Mutations in a minibinder against a Pontibacterium ferredoxin subunit

The target was the non-heme iron oxygenase ferredoxin subunit from Pontibacterium.

Target sequence: MDSWHDLCAVNDLPPGNRMVIPVGNISLLLINVNGEIFAVENVCPHDGGELNEGSVEGTDVICPRHGARFCLRTGEVLAPPATEDIDSFPTRVNASRLEVFIPG

Starting binder: NPPPGETEEEQELERQIEDIEEKIEVLKWLPRQIKRWYRRFVRDVRELEQGEGGDSDEQIEEIIDALKKLIRFMRVFIKIRKEVIEELRELQ

Structure prediction before any mutation:
């Protein structure tokens, strides 16, 4: 697969839920916020810790270790101590399957 | 025939529109990736020129890898853009 990768049934990720799915060497954090599904790399660039346990405020995720904040839509860093963006990835639903776009 | 509403024709139109919208989101996402990898490429070249990092062969490989990612993202952008144009023509 060179672009779209199959992840799970869309019903496995209902609104308000999250999960972590490995795709190749990437650990993906998937979060459903009010019906919109976001996919980001499950790593905080400040200390390498996982983002999965972080709180979600609006469409931002907050690293649970030191409070770095990232936009779920774009991966942009929004608050210290992290100084680099995380990877974000487009998602889609295809035949009731959740897919993520990861170019090659 | 009744106008589109809950007909098979309206459902197909909605699927086509959704497909186009999904591809447009990828087309908005790709320039951000190109920008990020271009900035990493520029940074890596500057570090090589300044003699930082030690092993120049490894630094050159990292620069080449960044270029490969940029080329890949640009090729994908062109491909998706062509698909969107073709699909828009089908809606006419």
């Amino acid at each position: 697969m060179d672009s779209w990768h199959d992840l799970c049934a869309v019903n496995d990720l209902p609104p308000g839920n999250r999960m972590v799915i490995p795709v190749g060497n990437i650990s993906l954090l998937l979060i459903n916020v009010n019906g919109e599904i976001f996919a980001v790399e499950n790593v905080c660039p400040h200390d390498g810790g996982e983002l999965n346990e972080g709180s979600v405020e609006g469409t931002d995720v907050i690293c649970p270790r030191h409070g770095a904040r990232f936009c779920l839509r774009t991966g942009e860093v929004l608050a210290p101590p992290a100084t680099e963006d995380i990877d974000s990835f487009p998602t889609r639903v295809n035949a009731s399957r959740l897919e993520v776009f990861i170019p090659g | 025939n009744p106008p589109p509403g809950e007909t098979e024709e309206e459902q197909e139109l909605e699927r086509q529109i959704e497909d186009i919208e999904e591809k447009i989101e990828v087309l908005k996402w790709l320039p951000r990736q190109i920008k990020r990898w271009y900035r990493r490429f520029v940074r890596d070249v500057r570090e090589l020129e300044q003699g930082e990092g030690g092993d120049s062969d490894e630094q050159i490989e990292e620069i080449i890898d960044a270029l490969k990612k940029l080329i890949r993202f640009m090729r994908v952008f062109i491909k998706i853009r062509k698909e969107v144009i073709e699909e828009l023509r089908e809606l006419q």

All structures and outcomes here were computed, and no affinity was measured.

Trial 1 made V26Y, Q33E and R36Y in the binder's first helix. V26 lay against target W4, P90 and F101, Q33 grazed target S88, and R36 formed a salt bridge with target D87. The set was predicted to be severely damaging. The binder could no longer be placed reliably. Crowding at 26 or loss of the charge pair might have been responsible.

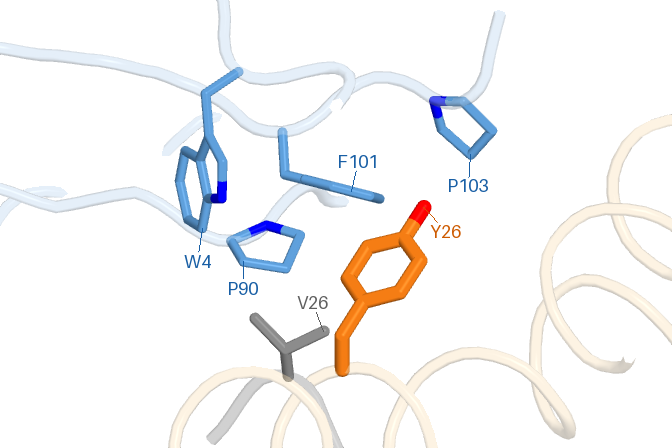
V26Y beside target W4, P90, F101 and P103, with the old side chain gray, the new one orange and target residues blue. Here and below, any dashes link polar atoms that lie close in one sampled model; the description keeps to bonds found in a majority of the models.

Trial 2 made E18Q, at a first-helix position with no lasting target contact. It was predicted to be advantageous and gave the new working design. Q18 did not engage the target either, so the contacts left the gain unexplained.

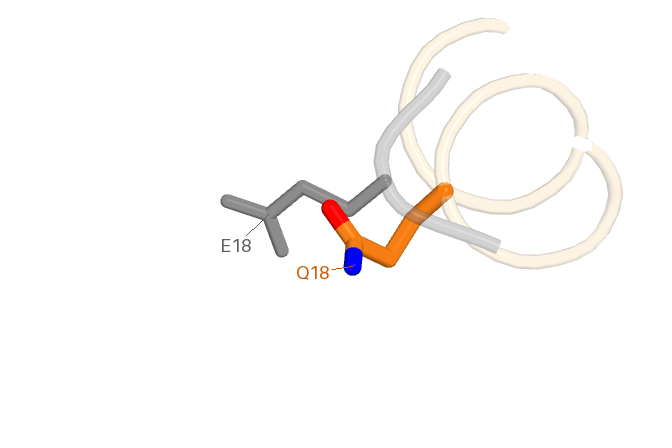
E18Q, with no target residue near enough to draw.

Trial 3 combined E22D, W29Y and R43K. Binder E22 and R43 paired with target R92 and E84, respectively, while W29 hydrogen-bonded to the target's S88 backbone and rested on its F89, P90, F101 and P103. The prediction was strongly damaging, with no dependable binding mode. Although conservative on paper, these mutations altered reach and hydrogen-bond geometry, and any could have contributed.

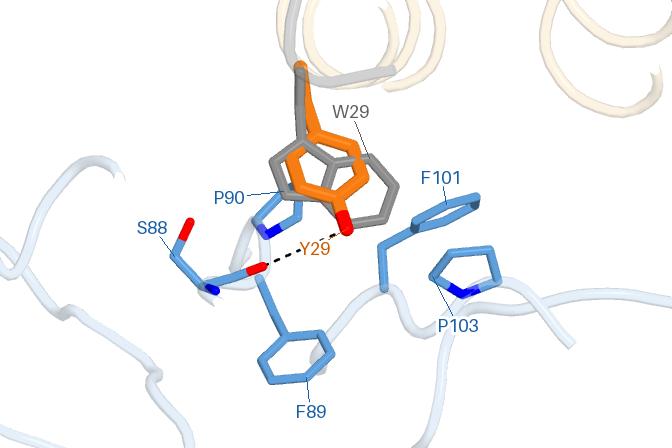
W29Y with target S88, F89, P90, F101 and P103.

Trial 4 changed the second helix with R72L, F77Y and K79E. R72 lay against target P103 and G104, F77 had no regular partner, and K79 brushed target M1. Predicted to be advantageous together, all three were kept. L72 held the same contacts and E79 settled against M1, while binder R36 stopped packing on target D87 but kept the salt bridge. Leucine may have suited the nonpolar proline ring, though its effect was not isolated.

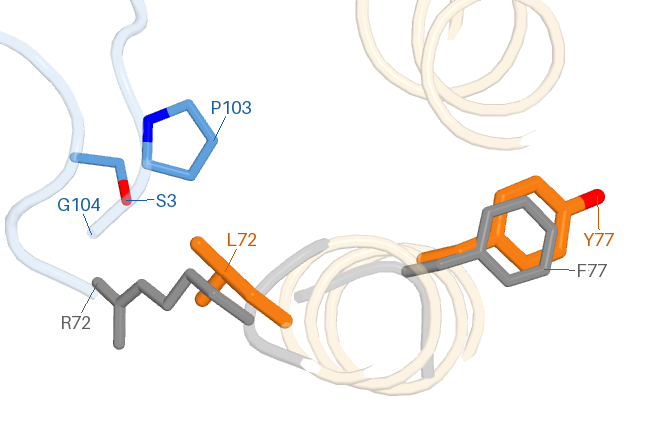
R72L and F77Y with target S3, P103 and G104.

In trial 5, E22M and R36E replaced the residues salt-bridged to target R92 and D87. This pair was predicted to be damaging. M22 lay against target W4 and R92, but E36 found no partner and both bridges were gone. An acid near D87 may also have been repelled.

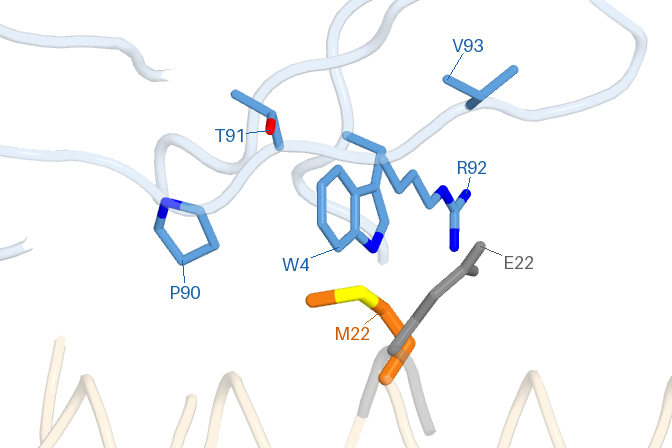
E22M with target W4, P90, T91, R92 and V93.

Trial 6 introduced E25R in the first helix and D57E and D65E in the second, all at positions without persistent target contacts. They were predicted to be tolerated, with no real change, and were not kept. R25 only skimmed target T91 and R92, and the new glutamates stayed clear.

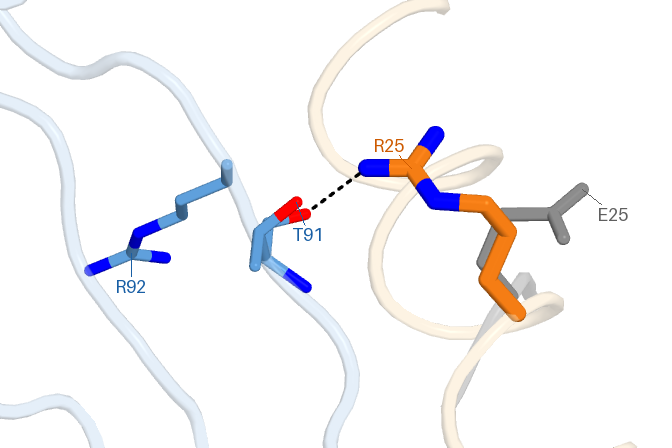
E25R with target T91 and R92.

Trial 7 made E22A, V26L and R43H. E22 paired with target R92, V26 sat on target W4, P90 and F101, and R43 now only grazed target E84. The combination came out as damaging in the prediction. L26 kept valine's partners, but A22 and H43 had none. Binder R32 also left target T74, although R36 regained its packing on target D87. Alanine's short reach was one plausible cost.

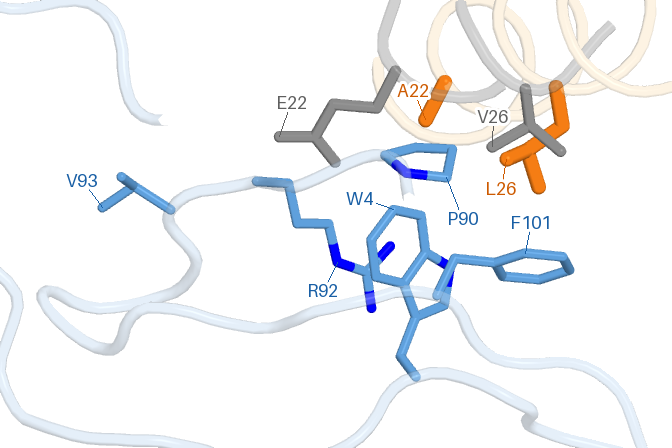
V26L and E22A with target W4, P90, R92, V93 and F101.

Trial 8 brought in E22T, P31V and D44L. Of these first-helix residues, only E22 engaged the target, at R92. The set was predicted to be advantageous and was carried forward. T22 nestled against target W4 and R92, so the salt bridge appeared dispensable. Methionine had reached the same partners in a damaging pair, however, so that packing did not ensure a gain. Removing a proline from within the helix may have helped.

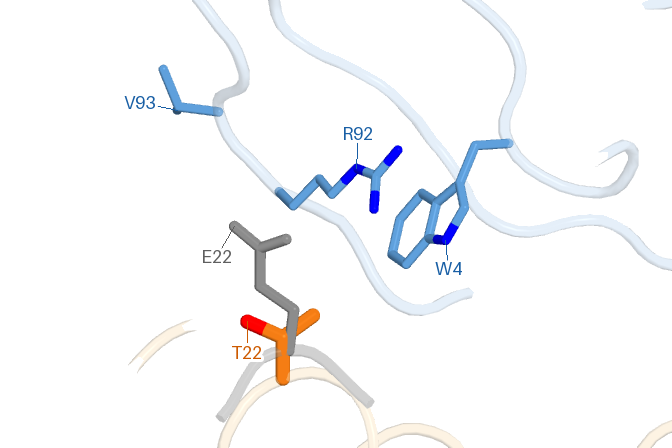
E22T with target W4, R92 and V93.

Trial 9 paired W29V with R36S, replacing the indole that lay across target F89, P90, F101 and P103 and the arginine bridged to target D87. The predicted effect was severely damaging. No convincing complex emerged, perhaps because valine could neither cover that surface nor bond to the target's S88 backbone through its side chain, and serine lacked the charge.

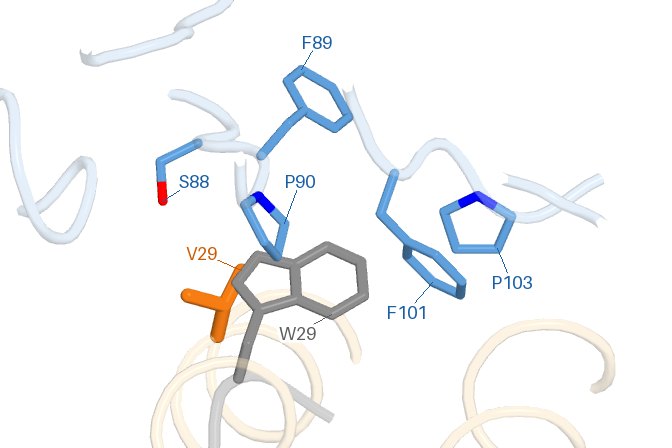
W29V with target S88, F89, P90, F101 and P103.

Trial 10 made L30A and I64L, one in each helix and neither in sustained contact with the target. The pair was predicted to be advantageous and entered the working design. Both new residues stayed off the interface, yet binder R40 and R43 gained salt bridges to target E84, and V76 met target M1. Meanwhile W29 lost target F89 and L72 lost target G104. Altered packing within the binder may have shifted how it sat.

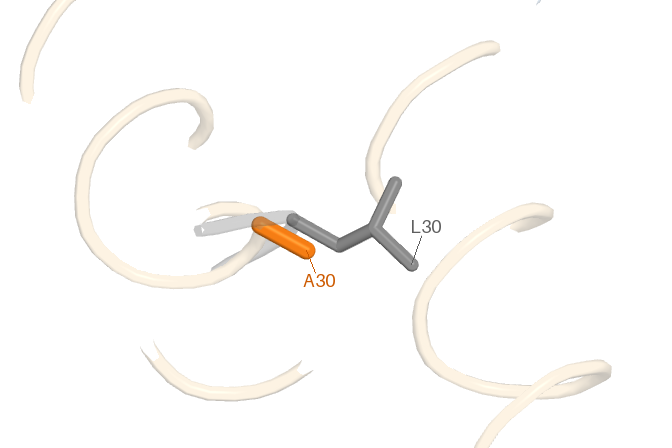
L30A, with no target residue close enough to show.

Trial 11 made E79V, where the glutamate leaned on target M1. Valine was predicted to be tolerated, an essentially neutral change, and was not adopted. It still touched M1, suggesting that this contact needed no charge, while the bridge from binder R43 to target E84 lapsed.

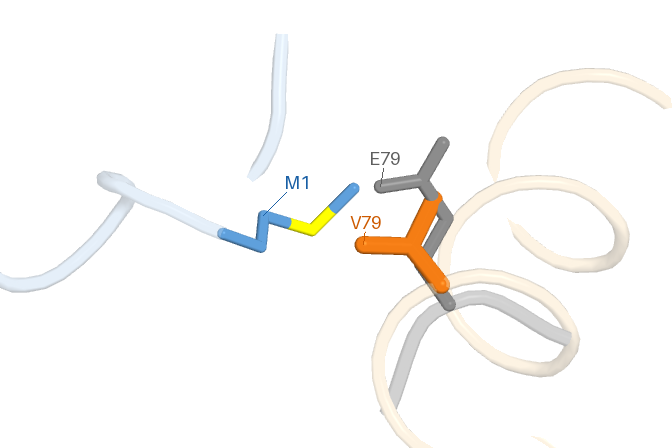
E79V with target M1.

Trial 12 combined W29F, L72M and I80W. W29 bonded to the target's S88 backbone and covered its P90, F101 and P103, L72 touched P103, and I80 brushed target M1. These mutations were predicted to be heavily damaging. F29 still covered the patch, M72 kept P103, W80 reached target W4 and F101, and binder R32 and Q33 gained hydrogen bonds to target S88 and D87. Those additions may have been outweighed by losing the indole hydrogen bond, the bridges to target E84 and binder V76's contact with M1.

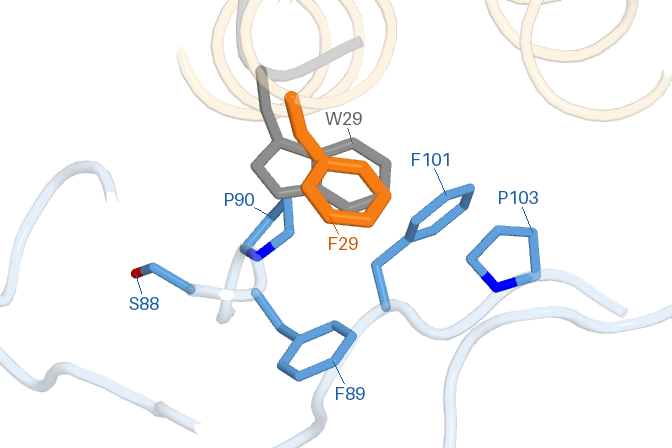
W29F with target S88, F89, P90, F101 and P103.

Trial 13 made L72R, F73L and I80M. L72 rested on target P103, while F73 and I80 made glancing contact with target P103 and M1, respectively. The prediction was damaging. R72 kept P103 and M80 reached target F101, but L73 disengaged. Binder R43 lost its bridge to target E84, V76 left M1, and E83 lost a hydrogen bond to the M1 backbone, suggesting a looser fit at the target's N-terminus.

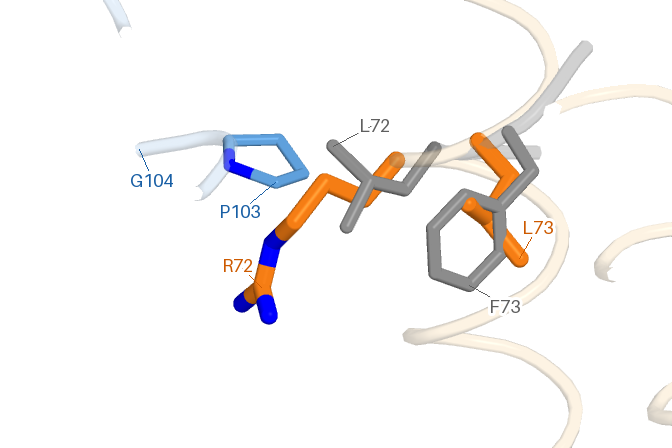
L72R and F73L with target P103 and G104.

In trial 14, W29N and R40H replaced the tryptophan over target P90, F101 and P103 and an arginine paired with target E84. Together they were predicted to be highly damaging, and the binder's placement became uncertain. Asparagine was probably too small and polar for the patch, and a mostly neutral histidine would pair poorly with glutamate.

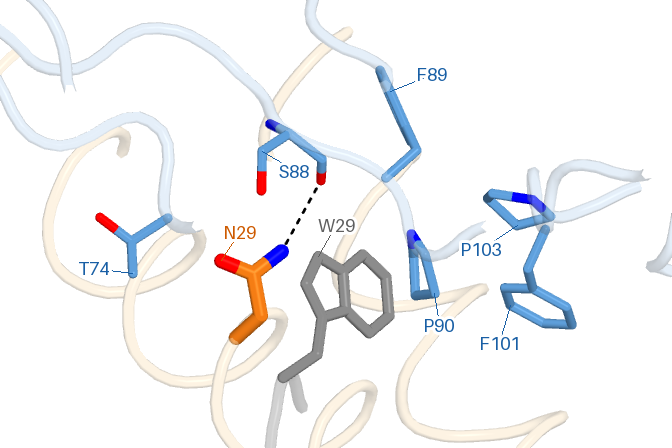
W29N with target T74, S88, F89, P90, F101 and P103.

Trial 15 made W29Y, Q33P and L72Y. W29 held its usual patch and backbone bond, Q33 lightly touched target S88, and L72 lay on target P103. This too was predicted to be severely damaging, with no trustworthy arrangement to inspect. Tyrosine may not have reproduced the indole's geometry, and proline could have distorted the helix.

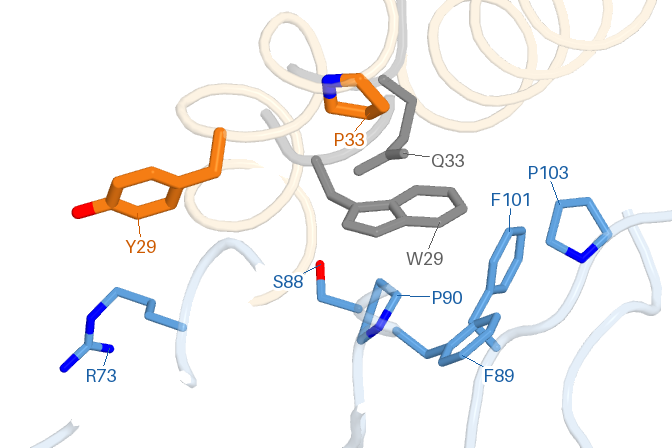
W29Y and Q33P, laid onto the earlier design's pose, with target R73, S88, F89, P90, F101 and P103.

Trial 16 placed E8P early in the first helix, where the glutamate had no stable target partner. It was predicted to be tolerated, leaving the working design unchanged. P8 also stayed off the target, and proline is generally easier to accommodate near the start of a helix.

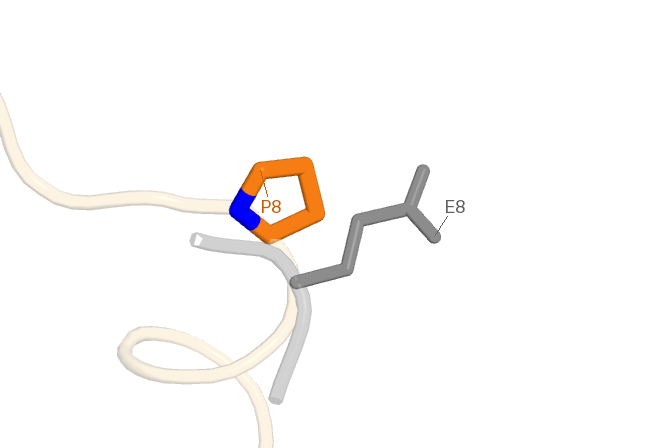
E8P, with no target residue within drawing range.

Trial 17 made E6M in a loop and S56V and D65E in the second helix, none at a position that engaged the target. The set was predicted to be tolerated, without clear benefit, and was not kept. The new side chains found no target partners, though binder W29 regained target F89.

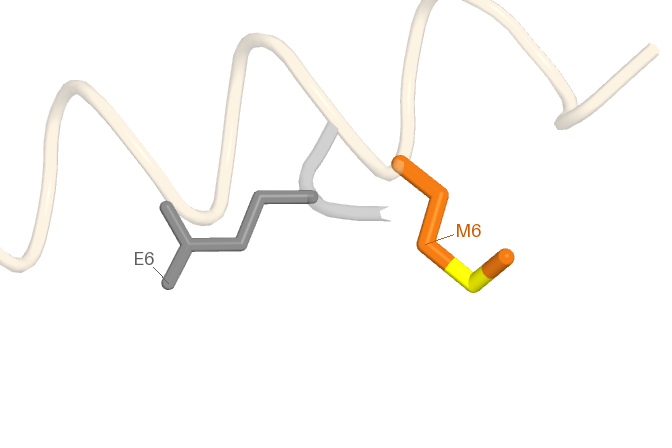
E6M, with the old binder laid onto the new pose and no target residue near enough to draw.

The best design was the one from trial 10, carrying E18Q, E22T, L30A, P31V, D44L, I64L, R72L, F77Y and K79E. It was predicted to be far better than the start, with a confidently modelled interface.

Final binder: NPPPGETEEEQELERQIQDIETKIEVLKWAVRQIKRWYRRFVRLVRELEQGEGGDSDEQIEEILDALKKLILFMRVYIEIRKEVIEELRELQ

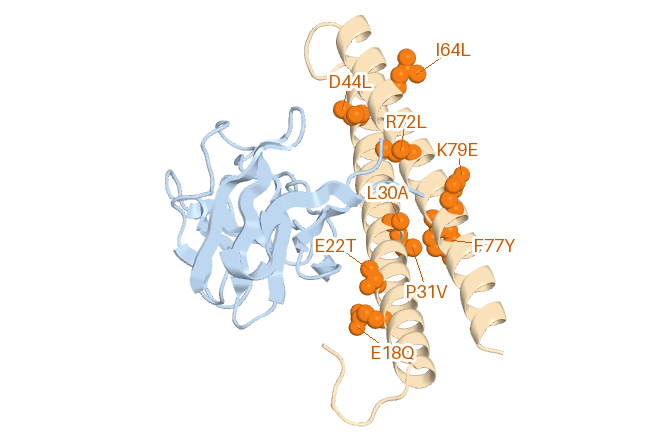
The final complex, with the target pale blue, the binder pale orange and side chains that differ from the start as orange spheres.

The predictions favored nonpolar cover over target W4, P90, F101 and P103, supplied by binder V26, W29, L72 and V76, with T22 against target W4 and R92. Tryptophan at 29 offered both a broad ring and a hydrogen bond to the target's S88 backbone. Every variant lacking it fared far worse, although it was never changed alone. Around that core, the favored design set R36 against target D87, R40 and R43 against target E84, and R32 on target T74. Binder V76, E79 and E83 held target M1, with valine serving about as well at 79.

The predictions argued against combinations that replaced W29, removed the positive charge at 36 or 40, enlarged V26, or put tryptophan or methionine at 80. They also rewarded some mutations away from the interface, whereas new contacts alone did not guarantee a better design.